Interviewer: What surface does the binder cover?

Designer: A stretch of helices and loops on a DUF218 domain-containing protein from Cyanobacteriota, with exposed aromatic rings among charged side chains. All structures and binding outcomes here are computed, not measured.

Interviewer: The target sequence is: MHRLIPITLLLSLGVVWGLNRVAVAQRSPQAIFVLGGDPQREQFAAELAQTHPDLPIWVSSGSNPEYAEWVFSQAGVPRSRLHLDYQATDTLSNFTSLADRFQQQGIQHVYLVTSDYHMRRALVIANIVFASRGITFEPVPVPSDRASESWRKAIRDGGRAIIWVLLGPEAELWLSKAWPQVLATQTV

The starting 68-residue minibinder is: RRFRRFRFNDDDNDELQRDIDDIYDTAERRGMTEDELYPIIARFLEAYSRGRGDYRERVRRALRRYAR

In silico complex, binder last:
């Protein structure tokens, strides 16, 4: 005998998920979030910021502070809108290093800016890490001529993102507070 | 004078990284300022992108999709 309840539940979850994606696409973004790794993403984001003068810009591990500030200044973007963060060392940490900060600042919906070839991997991670924090996003692919990254990279990082969520990301931050305050303050 | 250099996080950009490092090396040897160097880097990146056809039009089309 077939299990009709599991099939009906899966269909209902699919409909709810689909309706949520449509609703998310209608939200007004509260920030521009840029994944580092290609300085052309910063240039694109600077142009996007010109058409959204009220949005703060967050760049995760971009080119470097001096070049990034120059790029945005050339676009007429005030420095006060620009938030440069350099904690991340990979695509997963682009999201995990900023997710709680966005949540604390009431940033619930963002433009997610990265290169079109990288967007597949970024979306897999975002749908796990940001979703776990109630942060929604609208993908903004920066045009390139590069072929999309392999699904193997996306699946690998999806697995790492699931592990991060399961280990308790707040617990990870809380556990880092159990380390000496010197590491957490960077004043030493 | 040495500049703080940026590094691409994507290993598929190794040739681009090498070219950027060469520009930085030249700038350091010539004693350039950031105000002299950064326009050169920006023009190099733009020219690199233009070698791919209609890059600026594709960027404008993408921006129009997300404009208010």
């Amino acid at each position: 005998m077939h299990r009709l309840i599991p099939i009906t539940l899966l269909l209902s979850l699919g409909v709810v998920w689909g309706l949520n994606r449509v609703a998310v696409a209608q939200r007004s973004p509260q920030a521009i979030f840029v994944l580092g790794g290609d300085p052309q993403r910063e240039q694109f984001a600077a142009e996007l910021a010109q058409t959204h003068p009220d949005l703060p810009i967050w760049v995760s591990s971009g080119s470097n502070p001096e070049y990034a500030e120059w790029v945005f200044s050339q676009a007429g973007v005030p420095r006060s809108r620009l938030h440069l963060d350099y904690q991340a060392t990979d695509t997963l940490s682009n999201f995990t290093s900023l997710a709680d900060r966005f949540q604390q600042q009431g940033i619930q919906h963002v433009y997610l800016v990265t290169s079109d070839y990288h967007m597949r991997r970024a979306l897999v991670i975002a749908n796990i890490v940001f979703a776990s924090r109630g942060i929604t996003f609208e993908p903004v692919p920066v045009p390139s001529d590069r072929a999309s990254e392999s699904w193997r990279k996306a699946i690998r990082d999806g697995g790492r993102a699931i592990i991060w969520v399961l280990l308790g990301p707040e617990a990870e931050l809380w556990l880092s507070k159990a380390w000496p305050q010197v590491l957490a303050t960077q004043t030493v | 004078r040495r500049f703080r250099r940026f590094r691409f996080n994507d290993d598929d950009n190794d040739e681009l990284q090498r070219d950027i490092d060469d520009i930085y090396d030249t700038a350091e040897r010539r004693g350039m300022t950031e105000d002299e160097l950064y326009p050169i880097i920006a023009r190099f990146l733009e020219a690199y992108s233009r070698g791919r056809g209609d890059y600026r039009e594709r960027v404008r089309r993408a921006l129009r999709r997300y404009a208010r």

Each round mutates the best design so far, the parent. Would Tyr38Phe with Tyr66Phe be a gain or a loss?

Designer: A predicted loss. Binder Tyr38 rests against target Glu66, Tyr67 and Trp70, while binder Tyr66 hydrogen-bonds to the backbone of target Pro139. Both hydroxyls go, but the variant cannot be placed reliably, so the cause is unclear.

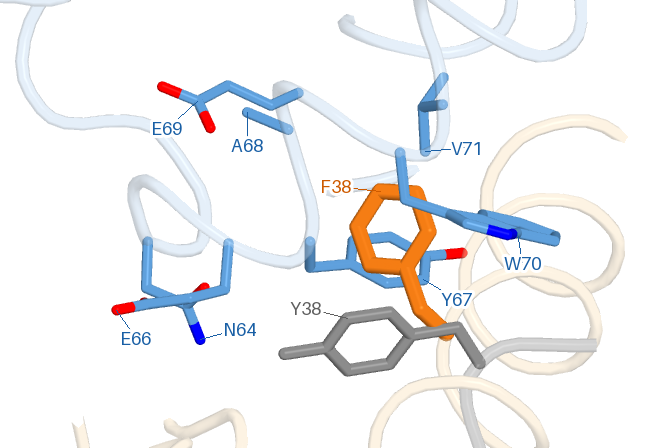
Tyr38Phe overlaid on the parent's pose, with the old side chain gray, the new orange, and target residues including Glu66, Tyr67 and Trp70 blue. These views use one predicted model apiece and draw its polar contacts as dashes; the discussion ignores those that don't recur across predictions.

Interviewer: Does binding survive Leu45Arg intact?

Designer: No, predicted binding weakens greatly, with no dependable pose. Leu45, in binder helix 2, nestles against target Pro39 and Tyr67, a nonpolar patch that probably accommodates charge poorly.

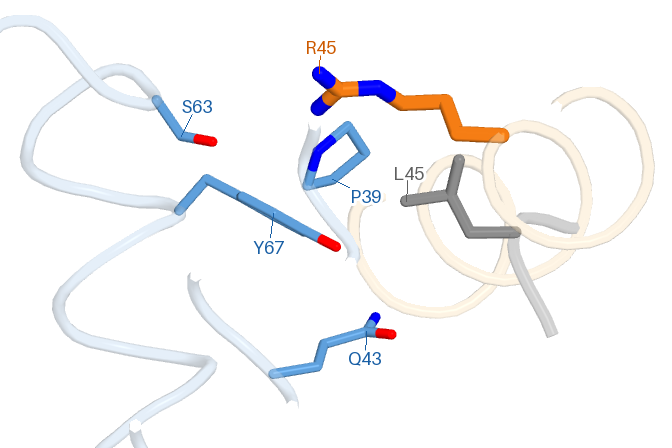
Leu45Arg beside target Pro39, Gln43, Ser63 and Tyr67.

Interviewer: Which way does Leu63Ser move binding?

Designer: Downward, in the prediction. Leu63, in binder helix 3, lies against target Phe44, Glu47 and Leu48. Serine only grazes the surface, suggesting lost hydrophobic packing.

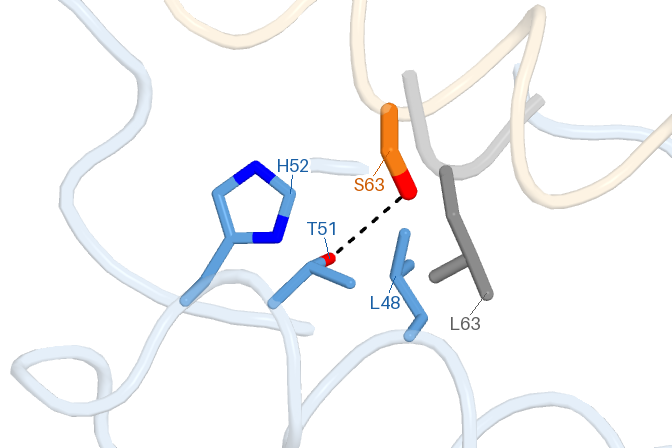
Leu63Ser in the variant's pose, near target Leu48, Thr51 and His52.

Interviewer: How does Arg52Glu with Ala67Ile rank against the parent?

Designer: About level in predicted binding, so neither is kept. These binder loop positions make little or no target contact before or after, although the pose shifts.

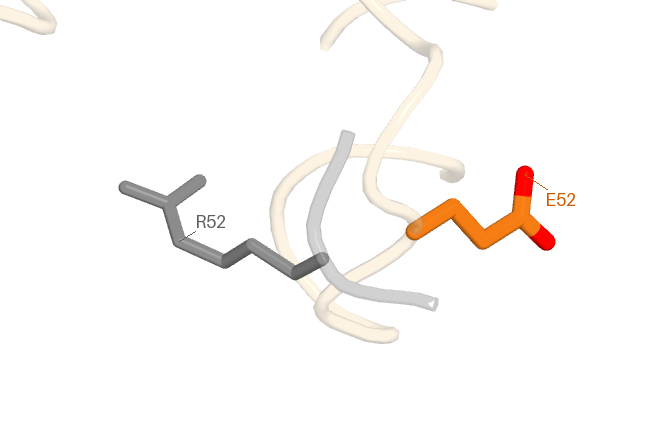
Arg52Glu in the variant's pose, with no target residue close enough to show.

Interviewer: True or false: Tyr48Arg with Arg68Ala would boost affinity.

Designer: True, predicted affinity rises, and this becomes the parent. Binder residue 48, in helix 2, only brushes target Gln40 either way. The terminal alanine settles against target His52, which arginine hardly reaches. Neither mutation can be credited alone.

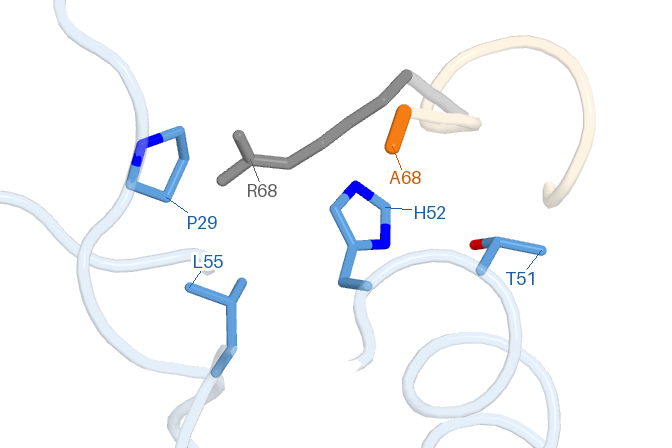
Arg68Ala near target Pro29, Thr51, His52 and Leu55.

Interviewer: What is the expected effect of Ile41Met?

Designer: Essentially none, so isoleucine stays. Both side chains reach from binder helix 2 to target Tyr67, and seem to offer its ring comparable nonpolar contact.

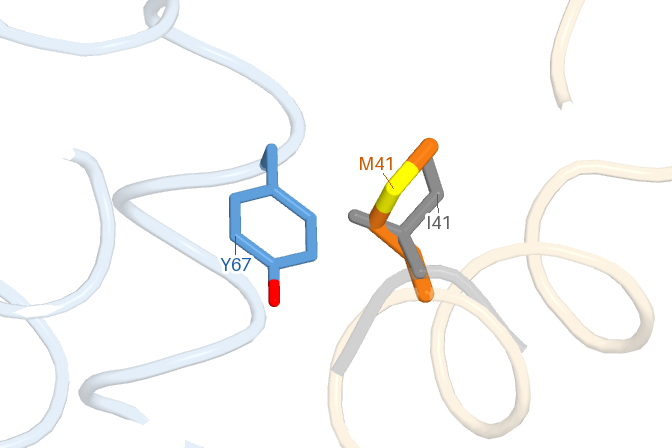
Ile41Met beside target Tyr67.

Interviewer: Would Asp12Val with Tyr38Glu be a gain or a loss?

Designer: A large predicted loss, leaving no trustworthy pose. Valine cannot keep binder Asp12's salt bridge to target Lys153, and glutamate replaces a ring with negative charge near target Glu66. Either could be responsible.

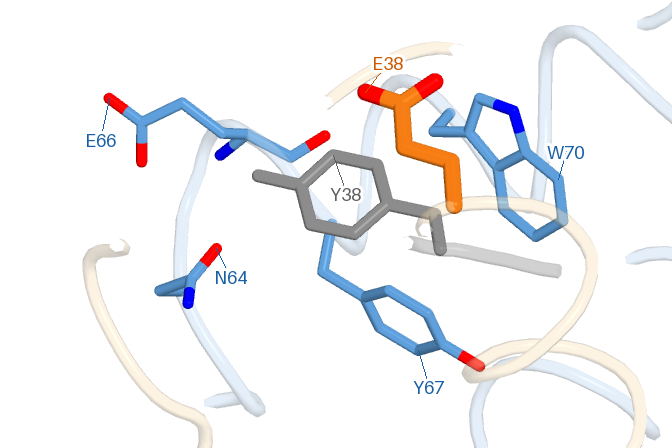
Tyr38Glu overlaid on the parent's pose, near target Glu66, Tyr67 and Trp70.

Interviewer: Does binding hold up under Asp11Tyr?

Designer: No, it is predicted to weaken. Asp11, in the binder's opening loop, forms a salt bridge with target Arg121. Tyrosine merely skims that arginine, so the missing charge plausibly matters.

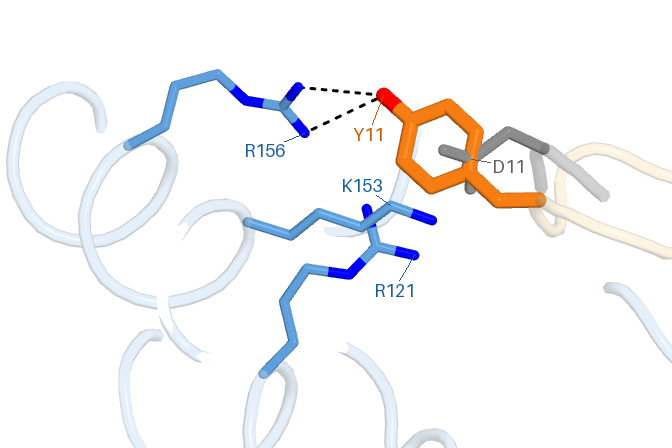
Asp11Tyr near target Arg121, Lys153 and Arg156.

Interviewer: In which direction does Tyr38Phe alone take binding?

Designer: Upward, as modelled, and it is carried forward. The ring still meets target Glu66, Tyr67 and Trp70, while binder Arg7 gains contact with target Ser61 and Tyr86. The patch may prefer a less polar ring. This casts suspicion on Tyr66Phe in the first round, though the parent differs.

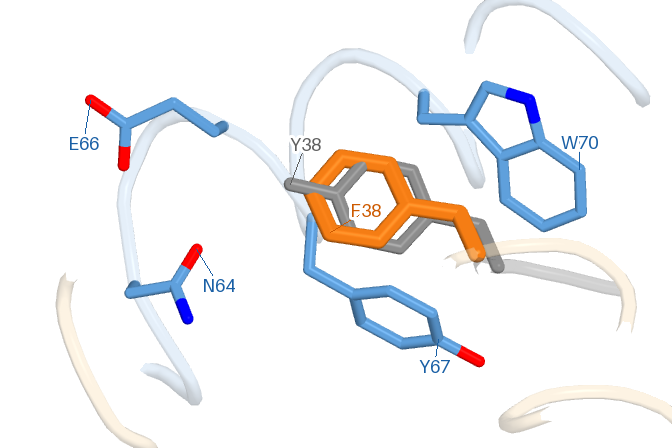
Tyr38Phe beside target Asn64, Glu66, Tyr67 and Trp70.

Interviewer: Where does Ala62Tyr rank?

Designer: Level with the parent in computed binding, so it is dropped. From binder helix 3, tyrosine keeps alanine's contacts with target Phe44 and Pro143 and adds Pro141, without evident benefit.

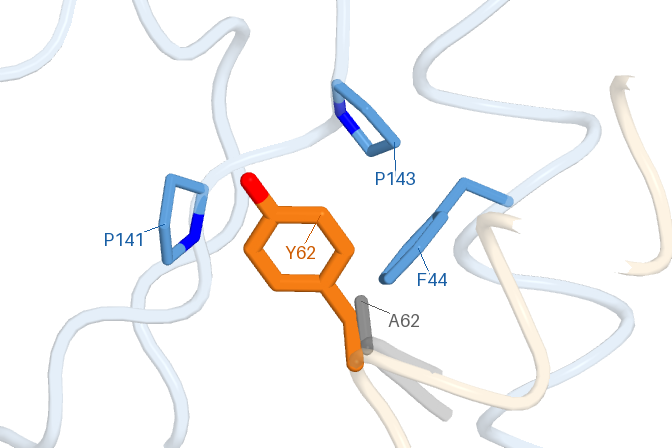
Ala62Tyr beside target Phe44, Pro141 and Pro143.

Interviewer: True or false: Phe38Tyr with Ile41Leu would raise affinity.

Designer: False; predicted affinity falls. Both positions keep their partners, including target Tyr67. Restoring the hydroxyl probably undoes the earlier gain, but leucine's different shape may contribute.

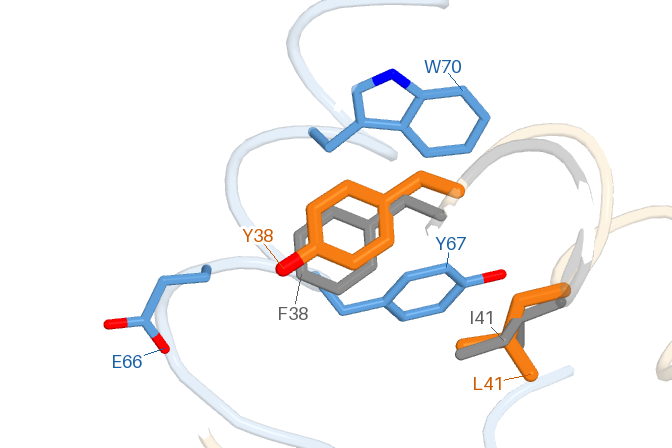
Phe38Tyr and Ile41Leu beside target Glu66, Tyr67 and Trp70.

Interviewer: What should Arg4Leu with Tyr24His do?

Designer: The pair is expected to diminish binding. In the binder's loop, Arg4 forms a salt bridge with target Glu66; leucine instead meets target Pro39 and Tyr67 in a shifted pose. In binder helix 1, histidine loses Tyr24's hydrogen bond to target Asn64. Either polar link could matter.

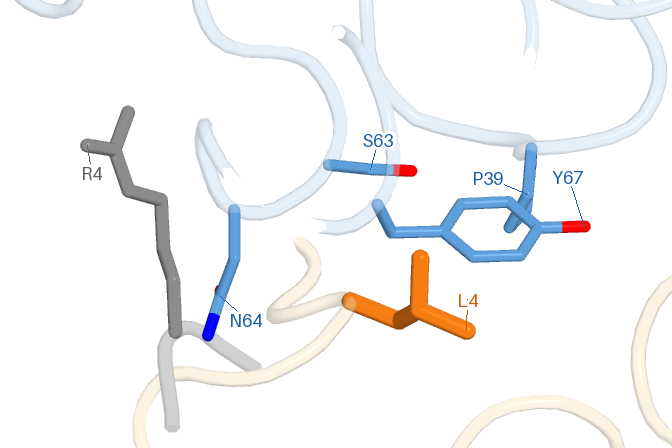
Arg4Leu in the variant's pose, near target Pro39, Ser63, Asn64 and Tyr67.

Interviewer: Is Asp11Gln with Ile41Lys a gain or a loss?

Designer: A large predicted loss, with no reliable placement. Glutamine removes the charge that pairs with target Arg41 in this parent, while lysine brings charge to the nonpolar contact with target Tyr67. Both may hurt.

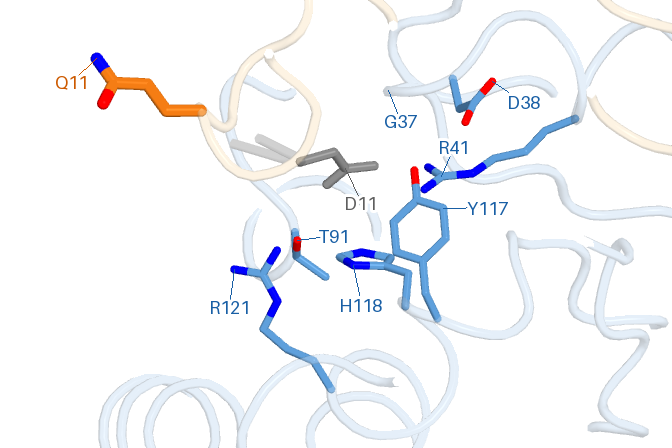
Asp11Gln overlaid on the parent's pose, near target Gly37, Arg41 and Arg121.

Interviewer: Does binding survive Arg56Leu intact?

Designer: Yes, it is predicted to stay about the same, and the parent stands. Binder helix 3 loses a salt bridge to target Glu47, which appears dispensable.

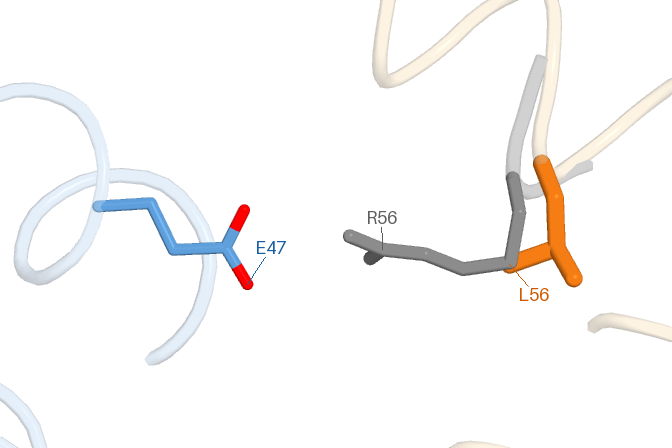
Arg56Leu beside target Glu47.

Interviewer: Which way does binding go with Leu45Tyr and Tyr66Trp?

Designer: Sharply downward, by prediction, and the pose shifts. Binder Tyr45 keeps leucine's contact with target Pro39 and adds Tyr67, but binder Trp66 loses tyrosine's hold around target Tyr111, Pro139 and Val140. Extra bulk at either site may disturb the fit.

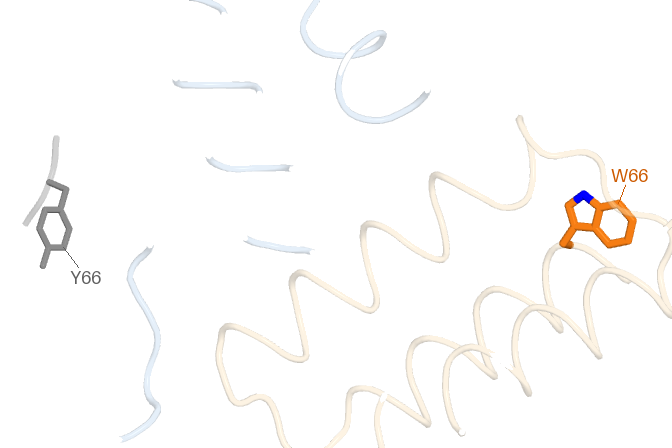
Tyr66Trp in the variant's pose, with no target residue close enough to show.

Interviewer: How does Ala68Arg rank against the parent?

Designer: Above it in predicted binding, so it is kept. Alanine touches target His52, whereas the restored arginine has no lasting partner. Elsewhere, binder Arg4 and Ser49 gain packing against target Glu66 and Gln40, respectively, but the local contacts do not explain the improvement.

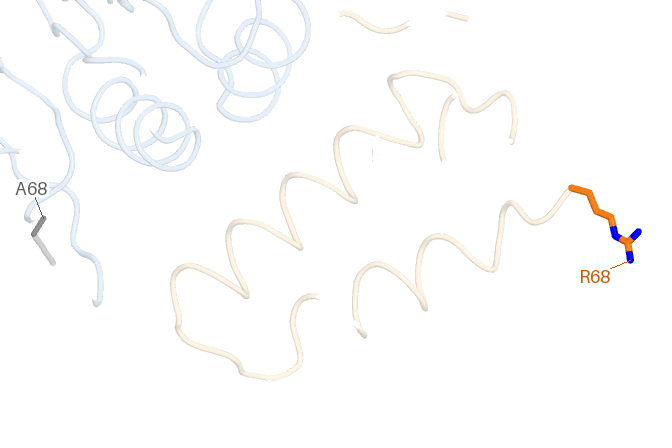
Ala68Arg in the variant's pose, with no target residue close enough to show.

Interviewer: Which design comes out best overall?

Designer: The one carrying Tyr38Phe and Tyr48Arg, predicted to bind far better than the start. Its sequence is: RRFRRFRFNDDDNDELQRDIDDIYDTAERRGMTEDELFPIIARFLEARSRGRGDYRERVRRALRRYAR

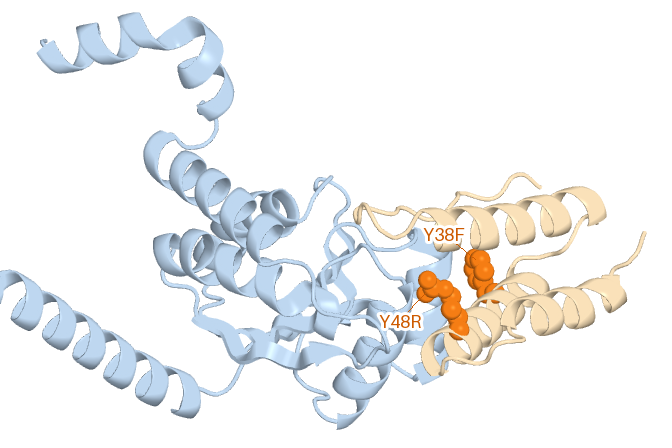
The final complex, with the target pale blue, the binder pale orange, and Tyr38Phe and Tyr48Arg as orange spheres.

Interviewer: What does this target want from a binder?

Designer: The predictions favor a nonpolar face on binder helix 2, where Phe38, Pro39, Ile41, Ala42 and Leu45 cover target Pro39, Tyr67 and Trp70. Phenylalanine beats tyrosine at binder position 38, and isoleucine or methionine suits 41. Binder Arg48 is retained, though its contacts reveal no reason for a benefit.

Around that core, they favor polar partners: binder Arg4, Asp10 and Asp12 pair with target Glu66, Arg121 and Lys153, respectively, and binder Tyr24 hydrogen-bonds to target Asn64. Aspartate also fares best at binder position 11.

They disfavor charge at binder position 45, and probably at 38 and 41, where the evidence comes from paired mutations. They also favor keeping binder Leu63 and, less certainly, Tyr66, even though helix 3 is absent from the final model's main contacts.